Researcher: The target is a type II toxin-antitoxin system VapC family toxin from a Deltaproteobacteria bacterium: MIFVDSNIPMYAAGKPSEFKEACIQFLLKIEQLKVQAASSVEVLQEILHRFYALRRLQEGVEVYQRFRALPLHFFEIKVEDLDEAKEILISSHHLSSRDAIHLAVMRRNKINKIVTYDRGFLNVKALKVLLPHQV

The starting nanobody is: QVQLQESGGGLVQAGGSLRLSCAASGNISSYLTVGWYRQAPGKEREFVAGIIFDSTLYADSVKGRFTISRDNAKNTVYLQMNSLKPEDTAVYYCAAYDSDNEEYYWGQGTQVTVSS

This is the structural model for those sequences.
């Protein structure tokens, strides 16, 4: 099972680019059930937050709806995930707080693969970091 | 649950056109995704066309000849098939994923036969 980071649906919804095409092809593999994938409610919140902050909420709602409709599982966030994320941030300077939450959720659910463009994950031990075209 | 009804299949000569429809009904959630697949005799079911993030996607074998479209008001997805070839002969299925229920649904299929 592979965890899908927020930059994947963001690029898939973005302007034409090689990143958009790679993300769309990866998401097609999820729709075809060729890739078993998950994400989290924190990724959904990140999408809404980012577009709201940019004053582009209508676009954010559309990205949310399209990502939410894909055949992947969305994990809930628990207080224990934030406790773990806090410890990750104390011991590591490579991850944002949101990325630390993603990592905590992944660990609780025994997921060791992530598809992302965020290089901060490359410093995490026992984590396979994949670009969309490598899936 | 969700029910899918394909229609528009039939017999057509090579070079001809058909338009398939897939109507979704029943207990439809807000997060339903529909795509087209096909299965020729003795072959595995293969992807034909889909819509992901409002991008249309096609199998290489149908690019430039087939067009997928959606009418959200009717909960219907269409497959316009032009320049049909004998190798397009297959049973065409629509498939839907209901993200709220985490369930996958298939239609019964519609036969498309392309004669030389």
């Amino acid at each position: 099972m592979i965890f899908v980071d927020s930059n994947i649906p963001m690029y898939a919804a973005g302007k034409p680019s090689e990143f958009k095409e790679a993300c769309i092809q990866f998401l097609l593999k999820i729709e075809q059930l060729k890739v078993q994938a998950a994400s989290s409610v924190e990724v959904l919140q990140e999408i809404l937050h980012r577009f709201y902050a940019l004053r582009r909420l209508q676009e954010g709602v559309e990205v949310y709806q399209r990502f939410r409709a894909l055949p992947l599982h969305f994990f809930e966030i628990k207080v224990e995930d934030l406790d773990e994320a806090k410890e990750i941030l104390i011991s590591s300077h490579h991850l944002s707080s949101r990325d630390a939450i993603h990592l905590a959720v992944m660990r609780r659910n025994k997921i060791n693969k992530i598809v992302t463009y965020d290089r901060g994950f490359l410093n995490v031990k026992a984590l396979k970091v994949l670009l969309p075209h490598q899936v | 649950q969700v029910q899918l009804q394909e229609s528009g299949g039939g017999l057509v000569q090579a070079g001809g056109s058909l338009r398939l429809s897939c109507a979704a009904s029943g207990n439809i959630s807000s997060y339903l995704t529909v795509g087209w697949y096909r299965q020729a005799p003795g072959k595995e079911r293969e992807f034909v066309a889909g819509i992901i993030f409002d991008s249309t996607l096609y199998a290489d074998s149908v690019k430039g000849r087939f067009t997928i479209s959606r009418d959200n008001a009717k909960n219907t997805v269409y497959l316009q098939m032009n320049s049909l070839k004998p190798e397009d002969t297959a049973v065409y299925y629509c498939a839907a994923y209901d993200s709220d229920n985490e369930e996958y649904y298939w239609g019964q299929g519609t036969q498309v036969t392309v004669s030389s």

Modeller: Every structure and binding outcome here is a prediction drawn from a computed interface, with nothing measured.

Researcher: With residues numbered sequentially along each chain, the first trial is Y97K in the binder's CDR3. What happens?

Modeller: Predicted affinity falls sharply. Y97 rests against target L70 and P71, and with lysine there is no reliable bound arrangement. A flexible, charged side chain is probably a poor substitute for a ring on this nonpolar loop. The starting design remains the incumbent.

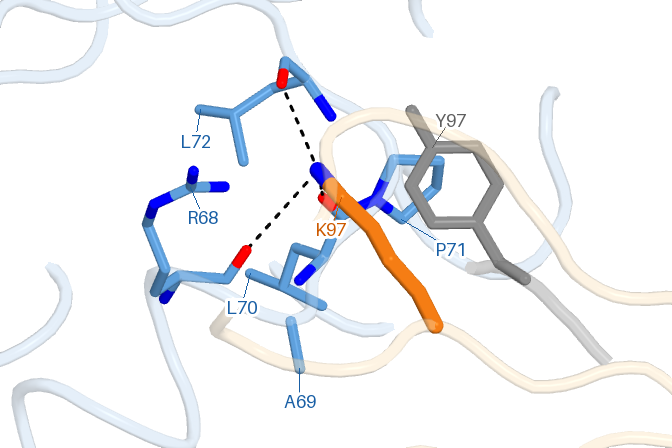
Y97K near target R68, A69, L70, P71 and L72, with the old side chain gray, the new one orange and target residues blue. Here and below, any dashes link polar atoms that lie close in one sampled model; the text counts only contacts that most of the models share.

Researcher: What about Y31F, in CDR1?

Modeller: Predicted affinity is essentially unchanged. Binder Y31 lies against target Q65, R68 and A69, and phenylalanine keeps those contacts while adding Y64. The ring seems sufficient in this setting, but without a gain the incumbent keeps its tyrosine.

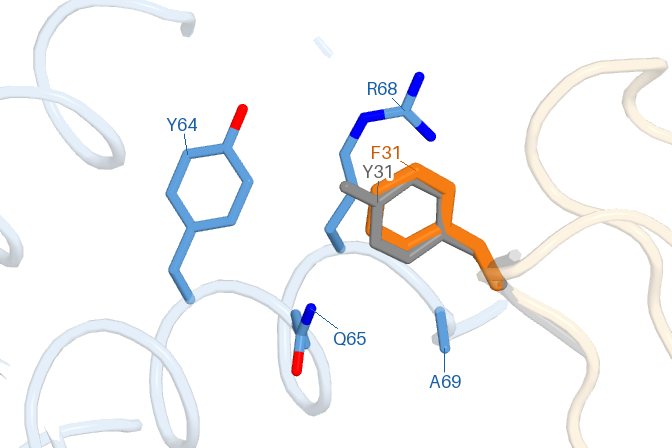
Y31F beside target Y64, Q65, R68 and A69.

Researcher: How does I51L in CDR2 fare?

Modeller: It is expected to hurt. I51 only grazes target E31, yet the leucine variant cannot be placed on the target with confidence. The contacts do not explain this, though moving the side chain's branch point might disturb the shape of CDR2. I51 stays.

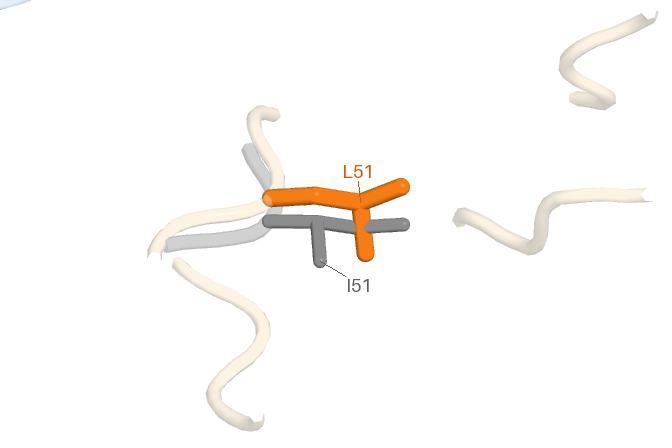
I51L, with no target residue near enough to be drawn.

Researcher: And F53H, in the same loop?

Modeller: That mutation is computed to be strongly unfavorable. F53 sits among target P9, A12, A13, L27, V63, R66 and F67, a largely hydrophobic pocket between helices. Histidine gives no convincing complex, perhaps because its smaller, polar ring sheds water without finding hydrogen-bond partners. F53 is retained.

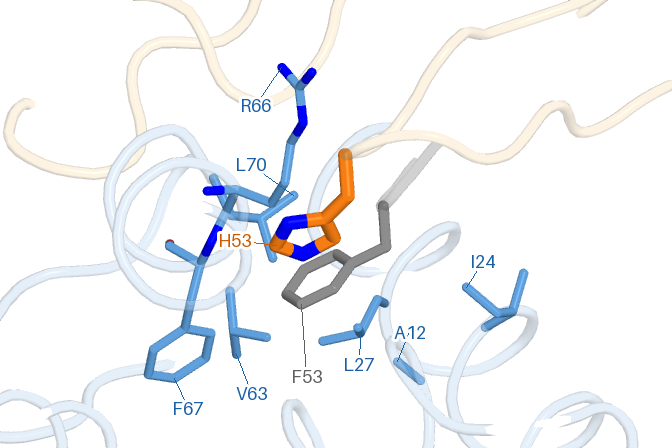
F53H laid onto the earlier design's pose, with target A12, I24, L27, V63, R66, F67 and L70.

Researcher: The next trial is Y104R, in CDR3.

Modeller: Predicted affinity rises substantially. Y104 hydrogen-bonds to the backbone of target E31 and touches target L33. Arginine preserves both interactions and adds a salt bridge to E31, the likely source of the gain: its long chain can still meet the leucine while its charged tip pairs with the glutamate. This variant becomes the incumbent.

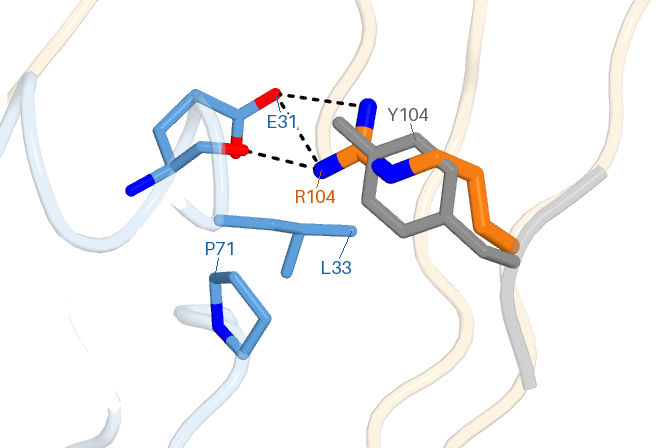
Y104R with target E31, L33 and P71.

Researcher: On that background, what do I52V and D54N do together in CDR2?

Modeller: They are expected to hurt badly. In the incumbent, I52 contacts target I24, L27, L28 and E31, while D54 only brushes target R66. The double variant has no dependable placement. Valine may be too short for that helical surface, and asparagine removes a negative charge near an arginine, but the trial cannot separate these effects. Neither is kept.

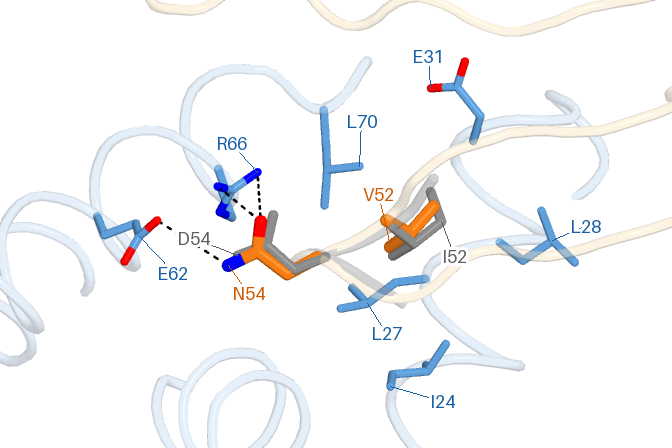
I52V and D54N with target I24, L27, L28, E31, E62, R66 and L70.

Researcher: What does R104K, exchanging one positive residue for another, do?

Modeller: Predicted affinity decreases. Lysine keeps the backbone hydrogen bond and salt bridge with target E31, as well as the L33 contact. Binder Y37 even gains a hydrogen bond to E31, and binder Y97 reaches target A69. These contacts leave the decline unexplained, although arginine's broad, flat tip may fit better. R104 stays.

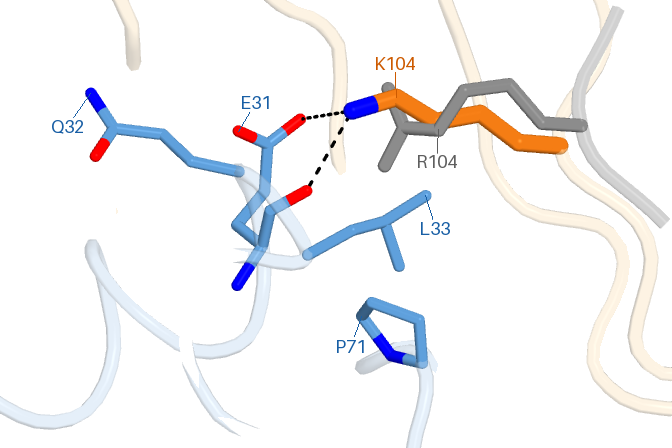
R104K with target E31, Q32, L33 and P71.

Researcher: How about Y31F combined with F53M?

Modeller: The pair is computed to be unfavorable. M53 still contacts target P9, L27, R66 and F67, trades A12 and A13 for I24 and V63, and makes a backbone hydrogen bond to R66. Meanwhile, F31 loses the tyrosine's steady hold on target Y64, Q65, R68 and A69. Y31F was neutral in the starting design, but here either mutation could contribute. The incumbent stands.

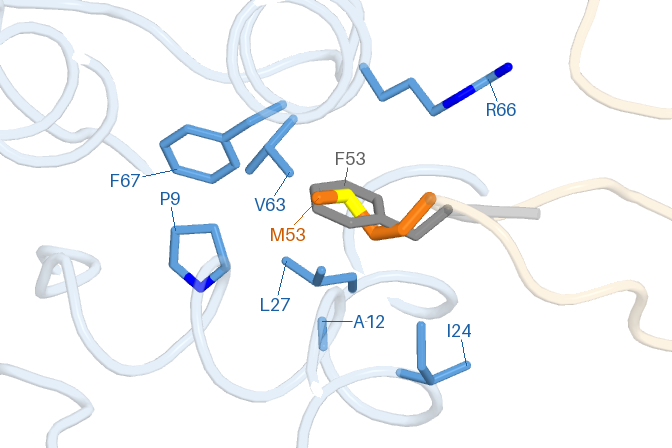
F53M among target P9, A12, I24, L27, V63, R66 and F67.

Researcher: What is the outcome of Y97F?

Modeller: Predicted affinity falls steeply. Where Y97 lies on target L70 and P71, phenylalanine leaves the binding mode uncertain, so a ring alone is not enough. Both lysine and phenylalanine lack tyrosine's hydroxyl, which suggests that it matters, though no hydrogen bond from it to the target appears.

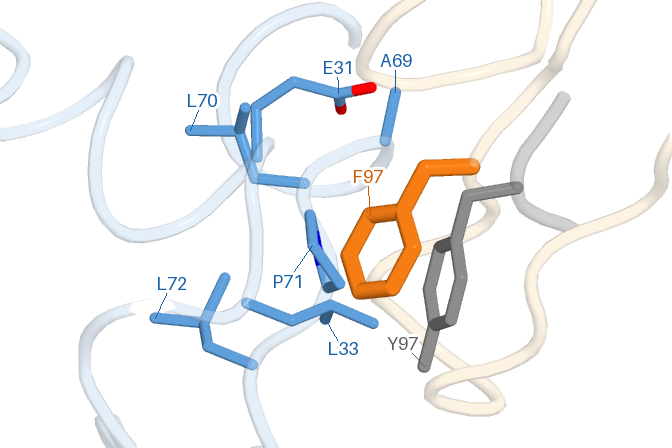
Y97F laid onto the earlier design's pose, with target E31, L33, A69, L70, P71 and L72.

Researcher: Back in CDR2, what about I52W?

Modeller: It is computed to be highly unfavorable. Isoleucine's fit against target I24, L27, L28 and E31 gives way to a complex that cannot be modelled confidently. Tryptophan is plausibly too bulky. Together with the valine trial, this hints at a narrow size preference, although valine came with a second mutation. I52 is kept.

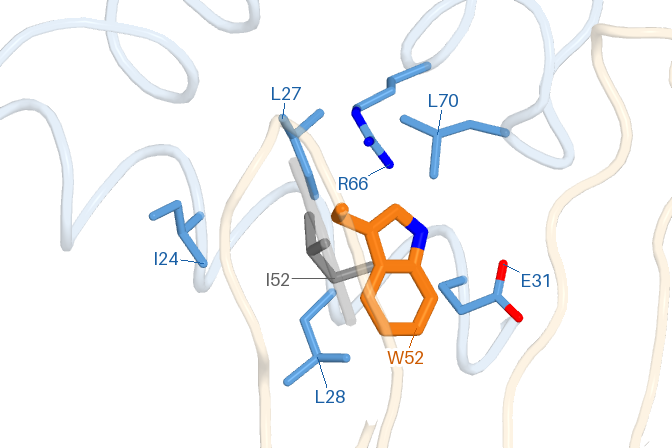
I52W with target I24, L27, L28, E31, R66 and L70.

Researcher: And its neighbour, F53R?

Modeller: Predicted affinity decreases greatly. The incumbent's F53 nestles among target P9, A12, A13, L27, R66 and F67, whereas the arginine variant finds no trustworthy position. Filling that pocket would mean burying a positive charge close to target R66. As with histidine, polarity seems poorly tolerated, and F53 stays.

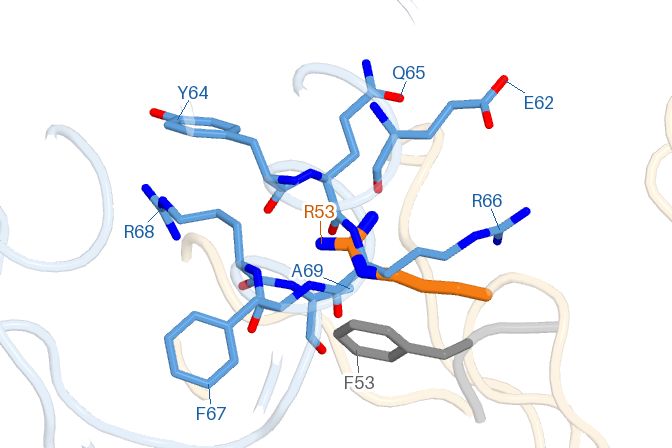
F53R laid onto the earlier design's pose, with target E62, Y64, Q65, R66, F67, R68 and A69.

Researcher: What does S99G do in CDR3?

Modeller: It is expected to help. Serine hydrogen-bonds to target R68, including its backbone, and touches A69. Glycine bonds to R68 through its own backbone, and contacts appear elsewhere: binder T33 hydrogen-bonds to the backbone of target A69, F53 reaches target V63, and Y97 meets A69. Removing the side chain may let the surfaces settle closer. The incumbent now carries S99G and Y104R.

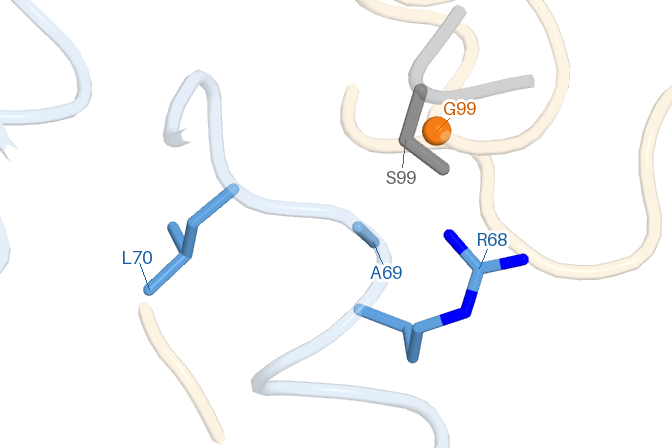
S99G beside target R68, A69 and L70.

Researcher: And G99A, which adds a methyl group there?

Modeller: Predicted affinity falls. Binder A99 touches target A69 but lacks the hydrogen bond to R68, and the contacts that binder T33, F53 and Y97 gained with glycine disappear. This fits the idea that even a small side chain obstructs close approach or restricts the loop's shape. G99 remains.

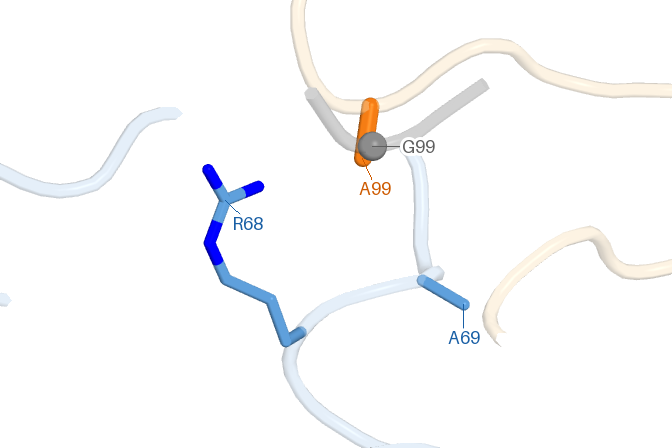
G99A beside target R68 and A69.

Researcher: How does Y31F fare alongside G99S?

Modeller: That combination is expected to hurt. F31 has no stable contact where tyrosine meets target Y64, Q65, R68 and A69. S99 touches and hydrogen-bonds to R68, and binder T33 gains contact with target E31, but F53 loses target V63 and Y97 loses target A69. Restoring serine undoes an earlier gain, though F31 may share responsibility. Both are dropped.

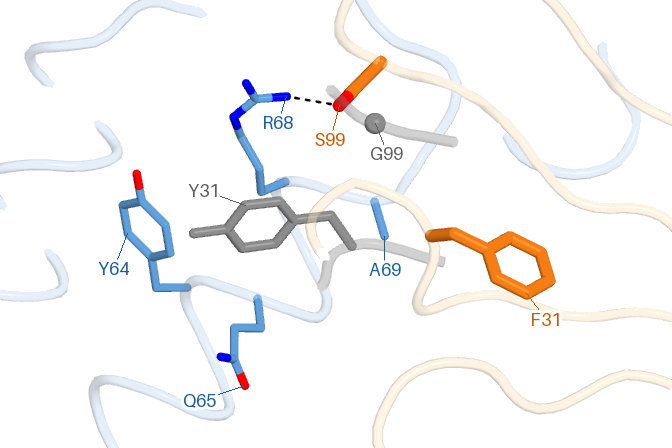
Y31F and G99S with target Y64, Q65, R68 and A69.

Researcher: What about L57F in CDR2 together with R104K?

Modeller: Predicted affinity decreases by a wide margin. L57 normally leans on target I24 and L28, and R104 engages target E31 and L33, but this variant has no well-defined bound structure. Lysine alone was unfavorable in an earlier incumbent. The larger loss suggests that phenylalanine also crowds the helix, but no trial isolates it. The incumbent is unchanged.

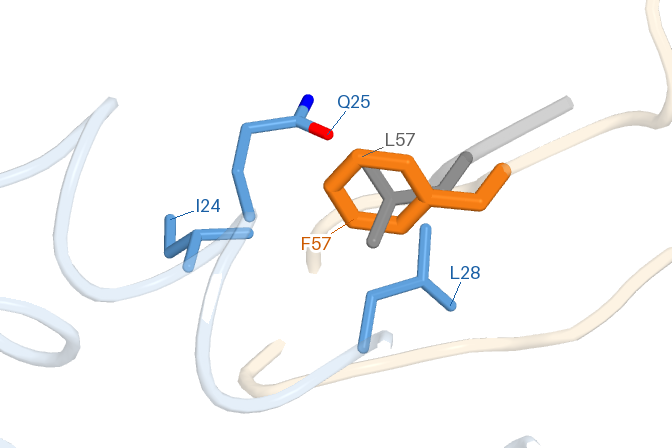
L57F near target I24, Q25 and L28.

Researcher: And S30N in CDR1 with N101T in CDR3?

Modeller: Predicted affinity increases. S30 has no lasting target contact, whereas N30 touches target Q65 and forms a backbone hydrogen bond to R66. Binder position 101 makes no steady contact before or after. Elsewhere, binder Y37 gains a hydrogen bond to target E31, while binder E102 loses its hydrogen bond and packing with target H73. N30 offers the more visible explanation, but credit belongs to the pair, and both are carried forward.

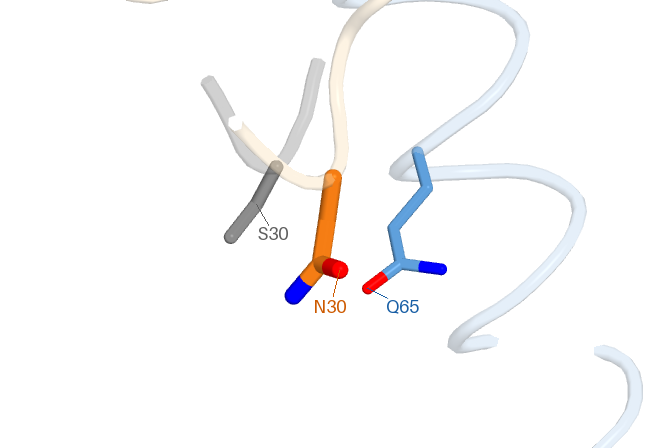
S30N beside target Q65.

Researcher: Which design is best overall?

Modeller: The one carrying S30N, S99G, N101T and Y104R, with a confidently modelled interface and predicted affinity far above the start: QVQLQESGGGLVQAGGSLRLSCAASGNISNYLTVGWYRQAPGKEREFVAGIIFDSTLYADSVKGRFTISRDNAKNTVYLQMNSLKPEDTAVYYCAAYDGDTEERYWGQGTQVTVSS

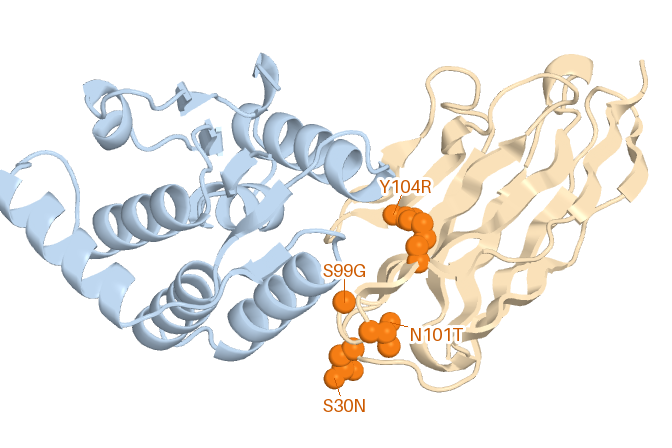
The whole final complex, with the target pale blue, the binder pale orange and side chains that differ from the start as orange spheres.

Researcher: What does this target want from a binder?

Modeller: The predictions favor a closely fitted hydrophobic CDR2, with phenylalanine at 53 in the pocket between the target's helices, and isoleucine at 52 and leucine at 57 against target I24 and L28. Framework F47 extends that patch onto target L28 and Q32.

In CDR3, they favor tyrosine at 97 over target L70 and P71, glycine at 99 beside target R68, and arginine at 104 paired with target E31. In CDR1, Y31 covers the helix around target Q65, joined by N30, whose benefit is predicted only in company with T101.

They argue against polar or charged residues at binder position 53, great bulk at 52, and even small side chains at 99. Chemical similarity is no guarantee either, since I51L, Y97F and R104K each lower predicted affinity.